User: The target is protein S100 from Pteropodinae, and the binder is a nanobody.

Target sequence: MSELEKAVVALIGVFHQYSGREGDKHKLKKSELKELLSNELPHFLEEIREQEAVDKVMEALDLDGDGECDFREFMAFVAMVTTACHEFFEQE

Starting nanobody: QVQLQESGGGLVQPGGSLRLSCIASGRVSFILAVGWFRQVPGKERTFVSGIWWGEPVSYYVNSVKGRFTISRDRAKNTVYLQMNSLKPEDTAVYYCAALTLLGLETYWGQGTQVTVSS

In silico complex, binder last:
Amino acid sequence: MSELEKAVVALIGVFHQYSGREGDKHKLKKSELKELLSNELPHFLEEIREQEAVDKVMEALDLDGDGECDFREFMAFVAMVTTACHEFFEQE
Amino acid sequence: QVQLQESGGGLVQPGGSLRLSCIASGRVSFILAVGWFRQVPGKERTFVSGIWWGEPVSYYVNSVKGRFTISRDRAKNTVYLQMNSLKPEDTAVYYCAALTLLGLETYWGQGTQVTVSS
């Protein structure tokens, strides 16, 4: 499996792992999002101590205002972060 | 709201070394990446080196590979650039930068002058 294919499978798998715990198994609620960020991005983020940070991430992701994050919204988040990091590490 | 303060610039002869430091303060909990950029008068600011804040994986522009080393100390909220084998073309104002998760914005320091001249 190519590196790109591995990345696609990993994104889907991570989302499902956290969204499948409670309530709507196709959406992340704030508590599931907090766990996802804490467990899967610990090396990008030093630590998430403030509920305000989780609230702001959910607010940015929650396009329909239902307080939850679906897979499309999750992918938009990944795209935004990846693009910002790519631009920051811009090379010759 | 991240504030960055650079230090360590100066005048050095070709072949010499300098170590730049940058201390971050404010809302530092959301830093994703930190790095160094440089600007020669009349030109755009360009990337020199960057490092992930959580994972110490670093990147370098080709012209400094093998001569410059970026590192960071998360406990001190500090990023460093060790510059060895300096050349006149390394002369520039060096800026520290931090990319944050909140707003996906880059914050900049005020810059420190590095001059390589005999």

Where is the site?

Expert: It spans a hydrophobic helical surface, including target Phe77, Val81, Ala84, Cys85, Phe88 and Phe89, and the loop from His43 to Glu46. Numbering is sequential along each chain, not an antibody scheme. All structures and outcomes here are computed, with no binding measured.

User: The first trial is F30L/G50R/Y59F. Binder Phe30 rests on target Ala53, Gly50 grazes target Phe89, and Tyr59 packs against it. What happens?

Expert: Predicted affinity is lower, and no reliable pose emerges. Arginine may not fit beside Phe89, though any of the replacements could be responsible.

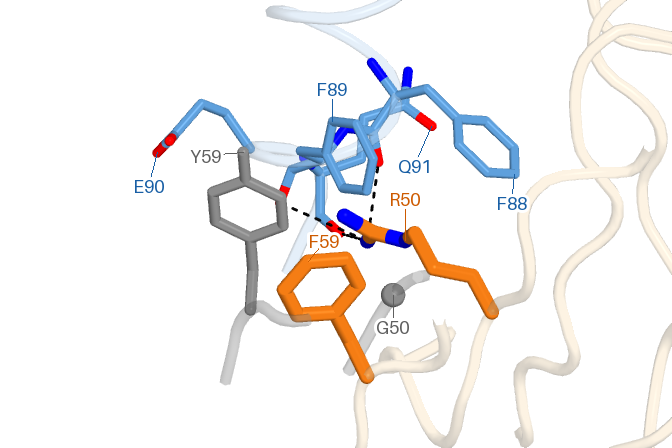
G50R and Y59F near target Phe89, with old side chains gray, new ones orange and target residues blue. The close-ups each come from a single predicted structure, whose polar contacts are dashed; only those that persist from model to model count as bonds in the text.

User: What about V28T/G54R/E55V? Binder Val28 has no steady contact, while Gly54 and Glu55 form backbone hydrogen bonds with target His43.

Expert: Predicted affinity is about the same. Arg54 and Val55 pack on target His43 and Phe44, and Arg54 adds a hydrogen bond to the Phe44 backbone and a salt bridge to target Glu46. Losing the His43 hydrogen bonds and binder Arg27's bridge to target Glu50 may offset this.

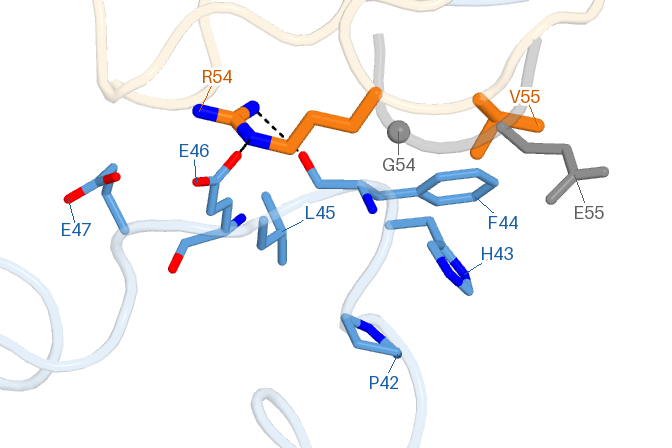
G54R and E55V beside target His43, Phe44 and Glu46.

User: Binder Ala97, in CDR3, touches target Phe88. How does A97L fare?

Expert: It is predicted to impair binding, leaving the pose uncertain. The space against Phe88 probably suits a methyl group but not leucine.

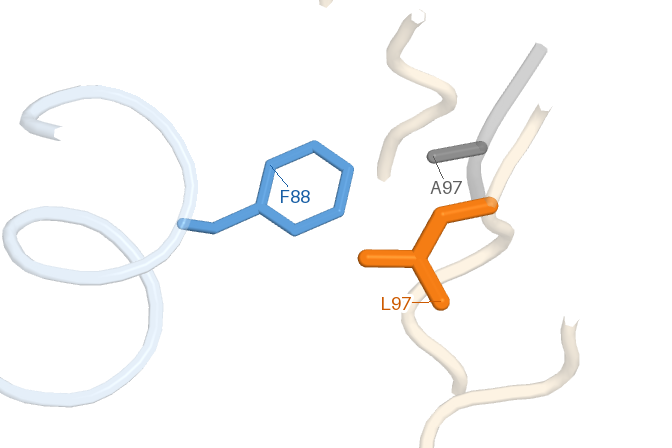
A97L next to target Phe88.

User: Next is L99Q/L101F/L104G. Binder Leu99 covers target Ala84, Cys85 and Phe88; Leu101 meets target Leu45 and Phe77; Leu104 meets target Met80, Val81 and Ala84.

Expert: The modelled interface deteriorates, with no dependable placement. Polar glutamine and side-chain-free glycine likely strip away hydrophobic packing, but the individual effects cannot be separated.

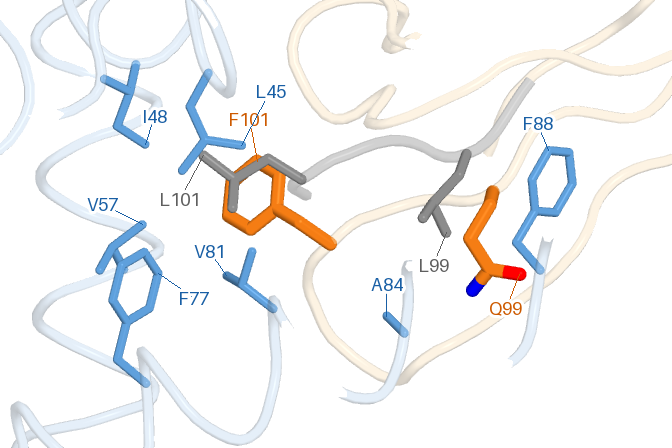
L101F and L99Q among target Leu45, Phe77, Ala84 and Phe88.

User: And R27N/G50P/L99T? Binder Arg27 pairs with target Glu50 and Glu52, Gly50 skims target Phe89, and Leu99 lies on target Ala84, Cys85 and Phe88.

Expert: This is inferior by the score, and the pose is unresolved. Lost charge pairing, a proline-strained backbone or reduced hydrophobic cover could each explain it.

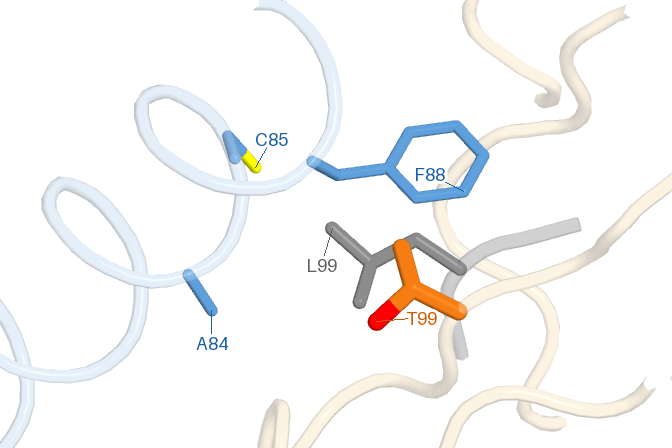
L99T beside target Ala84, Cys85 and Phe88.

User: Consider L32D/W52F/L101K. Binder Leu32 touches target Phe44, Trp52 spans target Phe44, Cys85 and Phe89, and Leu101 contacts target Leu45 and Phe77.

Expert: Predicted affinity falls, without a trustworthy pose. Aspartate and lysine would bring charges into nonpolar surroundings, a plausible cost that leaves W52F's own effect unknown.

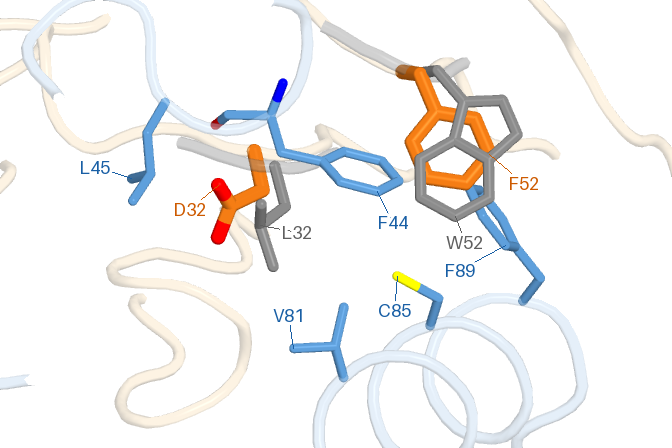
W52F and L32D near target Phe44, Cys85 and Phe89.

User: What does G54A do alone, given binder Gly54's backbone bond to target His43?

Expert: The score hardly moves. Ala54 packs on His43, while the backbone bonds from binder positions 54 and 55 disappear, apparently an even trade.

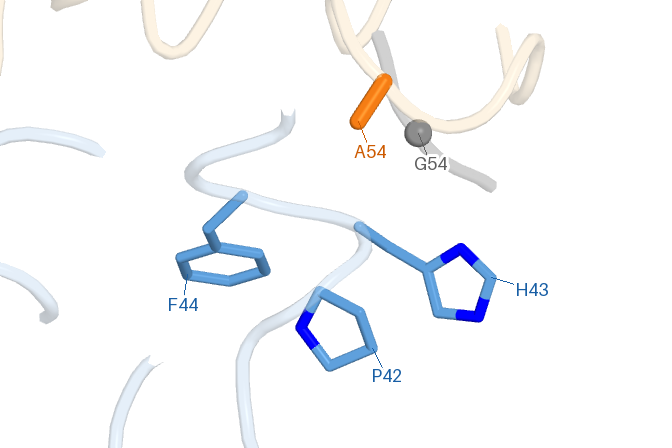
G54A beside target His43.

User: Binder Tyr59 leans on target Phe89. What about Y59R?

Expert: Predicted affinity is essentially unchanged. Arg59 keeps that packing and hydrogen-bonds to the Phe89 backbone, while binder Arg27 loses target Glu50. An aromatic ring seems unnecessary here.

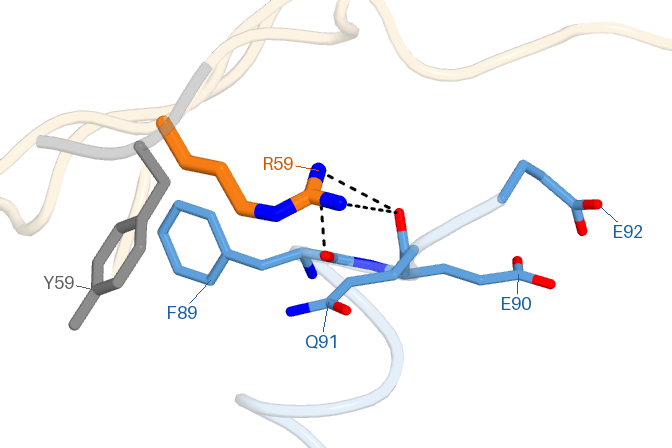
Y59R beside target Phe89.

User: How does A97I do, replacing the binder alanine against target Phe88?

Expert: The modelled interface deteriorates, and no clear pose forms. Both isoleucine and leucine do badly as single replacements, suggesting too little room. The starting nanobody remains the best design so far.

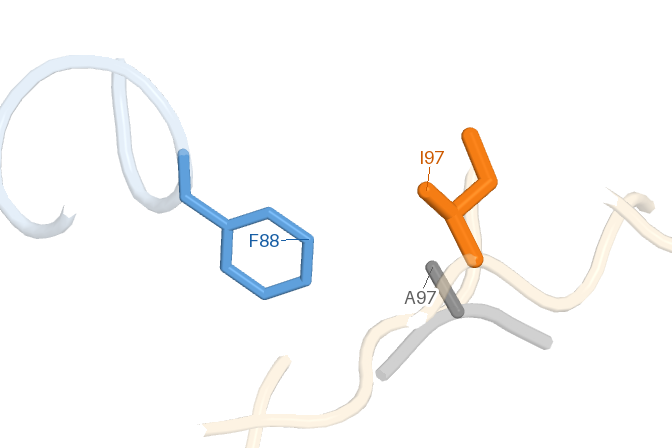
A97I next to target Phe88.

User: Next comes W52F/V57T/L101F. Binder Trp52 contacts target Phe44, Cys85 and Phe89, binder Val57 has no regular partner, and Leu101 touches target Leu45 and Phe77.

Expert: This is predicted to improve binding and becomes the best design so far. Phe101 keeps both contacts and reaches the target's own Val57. Phe52 retains Cys85 and Phe89, binder Leu32 gains Cys85, and Thr57 stays unengaged. The larger side chain at 101 may fill the hydrophobic surface better, although its contribution is not isolated.

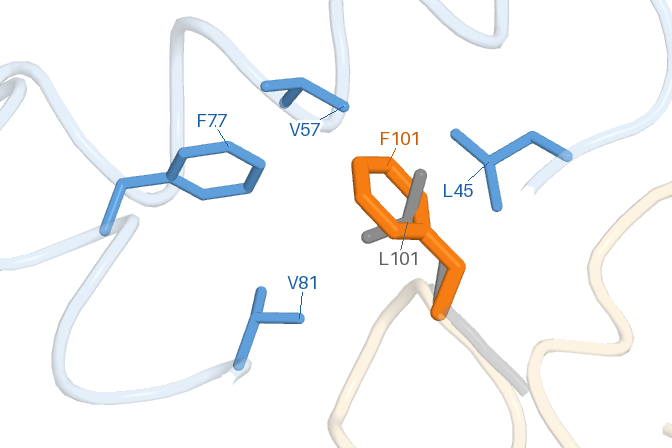
L101F among target Leu45, Val57, Phe77 and Val81.

User: On that design, binder Gly54 only brushes target His43 and Glu55 packs on it. What does G54R/E55L do?

Expert: Predicted affinity is higher, so both replacements carry forward. Arg54 packs on His43 and forms a salt bridge with target Glu46, which binder Arg74 gives up. Leu55 covers target His43 and Phe44, and binder Phe47 gains target Phe88. Complementary charge and nonpolar cover plausibly suit this loop. The earlier arginine trial was neutral, so the neighbour or the background probably matters.

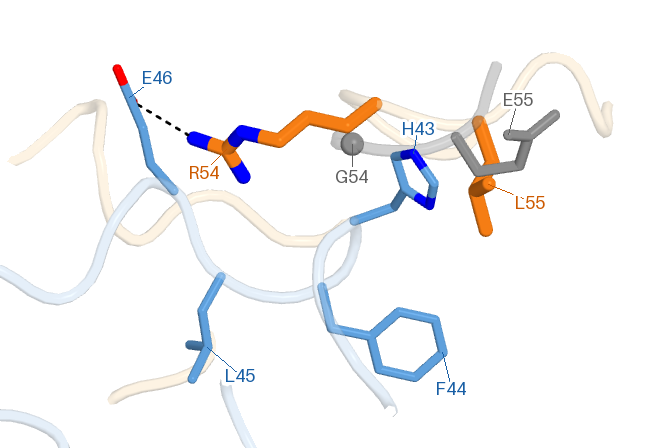
G54R and E55L against target His43, Phe44 and Glu46.

User: And I31V/I51L/F52W? Binder Ile31 and Ile51 lightly touch target Phe44 and Phe89 respectively, while Phe52 now contacts target Phe44, Cys85 and Phe89.

Expert: The modelled interface is about as good, and these are not kept. All three positions retain their contacts, though binder Phe47 loses target Phe88. Either aromatic residue seems acceptable at 52.

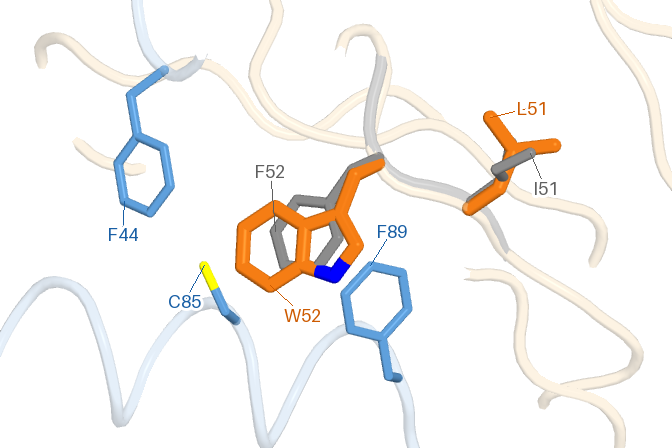
F52W and I51L near target Phe44, Cys85 and Phe89.

User: What about F30L/F52N? Binder Phe30 sits on target Ala53, and Phe52 on target Phe44, Cys85 and Phe89.

Expert: Predicted affinity is far lower, with no convincing pose. Small, polar asparagine probably cannot replace a ring in that hydrophobic cluster, though F30L may contribute.

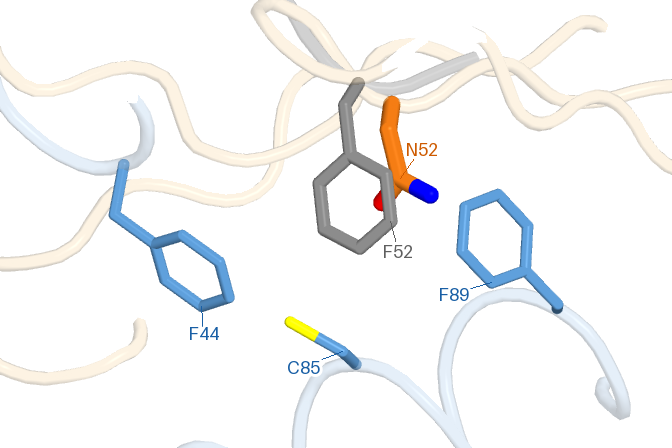
F52N facing target Phe44, Cys85 and Phe89.

User: What if F30N alone replaces the binder ring on target Ala53?

Expert: It is superior by the score and becomes the best design so far. Asn30 merely grazes target Leu45, and binder Arg27 ends up near the like charge of target Lys56. These contacts do not explain the gain.

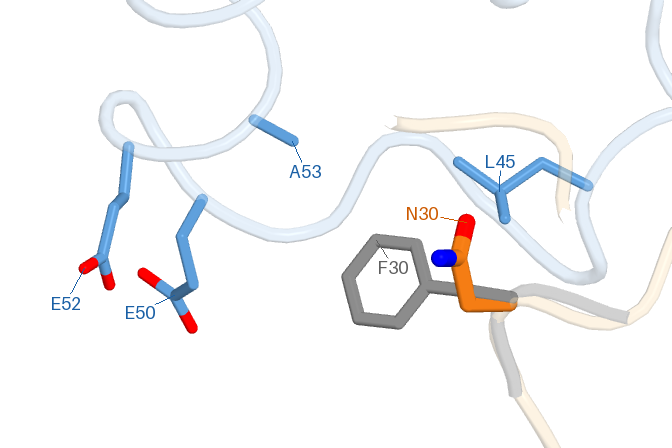
F30N near target Leu45, Glu50, Glu52 and Ala53.

User: Then N30Y/S58T? Binder Asn30 skims target Leu45, and Ser58 makes no lasting contact.

Expert: The pair is predicted to impair binding. Tyr30 also just grazes Leu45, Thr58 finds no partner, and binder Arg54 gains a hydrogen bond to the target Phe44 backbone. The cause is unclear, but a ring at 30 again seems to offer no advantage.

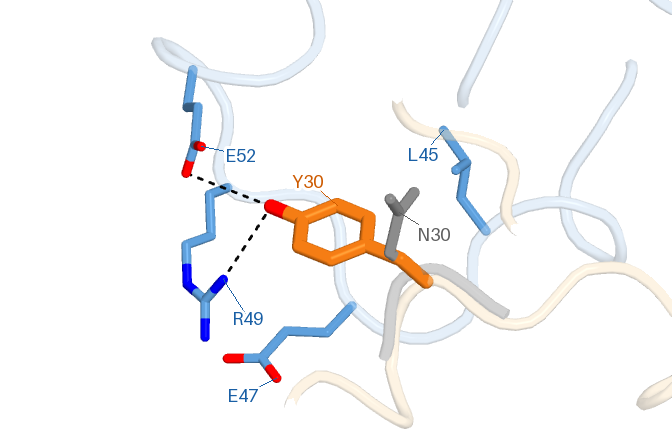
N30Y near target Leu45, Glu47, Arg49 and Glu52.

User: How about S29F/L102T? Binder Ser29 brushes target Leu45 and Glu46, and Leu102 rests on target Ala53.

Expert: Predicted affinity holds about level, so neither is adopted. Phe29 packs on target Glu46 and Arg49, and Thr102 on target Ala53 and Lys56. Added contact with these charged, probably exposed residues seems to bring little.

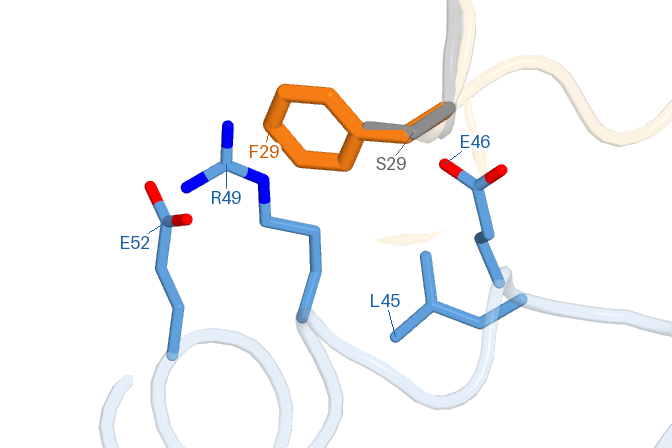
S29F beside target Glu46 and Arg49.

User: And G50L/R54T? Binder Gly50 lies just within reach of target Phe89, while Arg54 packs on target His43, Leu45 and Glu46, forming a salt bridge with the last.

Expert: The modelled interface deteriorates sharply, and the pose becomes unreliable. Threonine cannot make the salt bridge, but glycine and alanine were workable at 54, so crowding at 50 is also suspect. Every Gly50 replacement fares badly, though always alongside other changes.

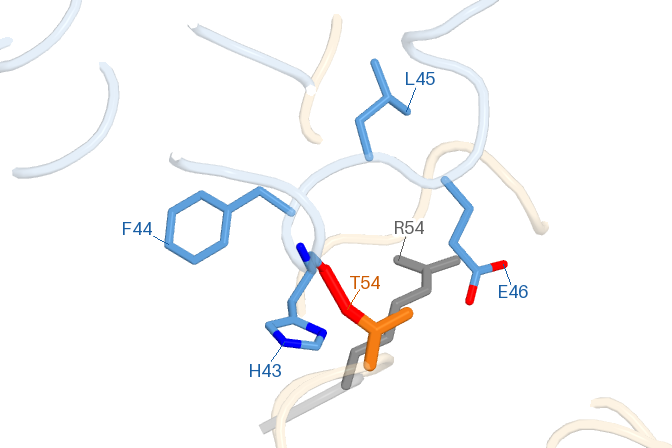
R54T near target His43, Leu45 and Glu46.

User: Which design is best overall?

Expert: The one carrying F30N/W52F/G54R/E55L/V57T/L101F. It is far superior to the start by the score, with a moderately confident predicted interface.

Final nanobody: QVQLQESGGGLVQPGGSLRLSCIASGRVSNILAVGWFRQVPGKERTFVSGIFWRLPTSYYVNSVKGRFTISRDRAKNTVYLQMNSLKPEDTAVYYCAALTFLGLETYWGQGTQVTVSS

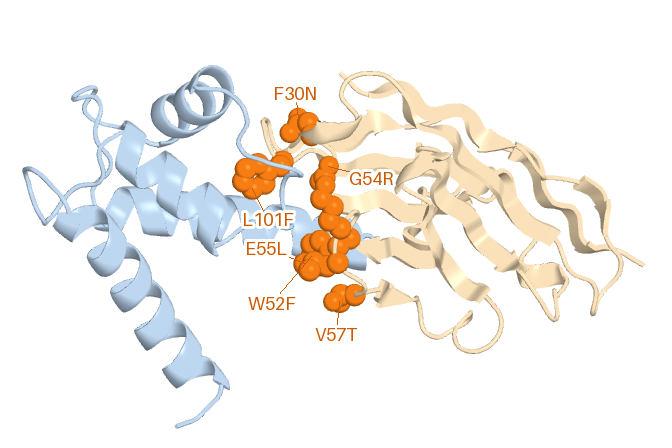
The final complex, target pale blue and binder pale orange, with side chains that differ from the start as orange spheres.

User: What does this target want from a binder?

Expert: The predictions favor broad hydrophobic cover. Binder Leu99 and Leu104 lie along the target helix from Met80 to Phe88, and Phe101 meets target Phe44, Leu45, Phe77 and Val81. Binder Leu32 and an aromatic residue at 52 cover target Cys85 and its neighbours, while binder Ala33, Phe37 and Phe47 gather around target Phe88 and Phe89. At the target's loop, the favored pairing is binder Arg54 against Glu46 with Leu55 over His43 and Phe44.

They also favor asparagine over phenylalanine at binder position 30, a small residue at 97 and, less certainly, glycine at 50. Avoid bulk at those last two positions, and polar or charged side chains at 32, 52, 99 and 101, although the evidence for those four comes from combined replacements.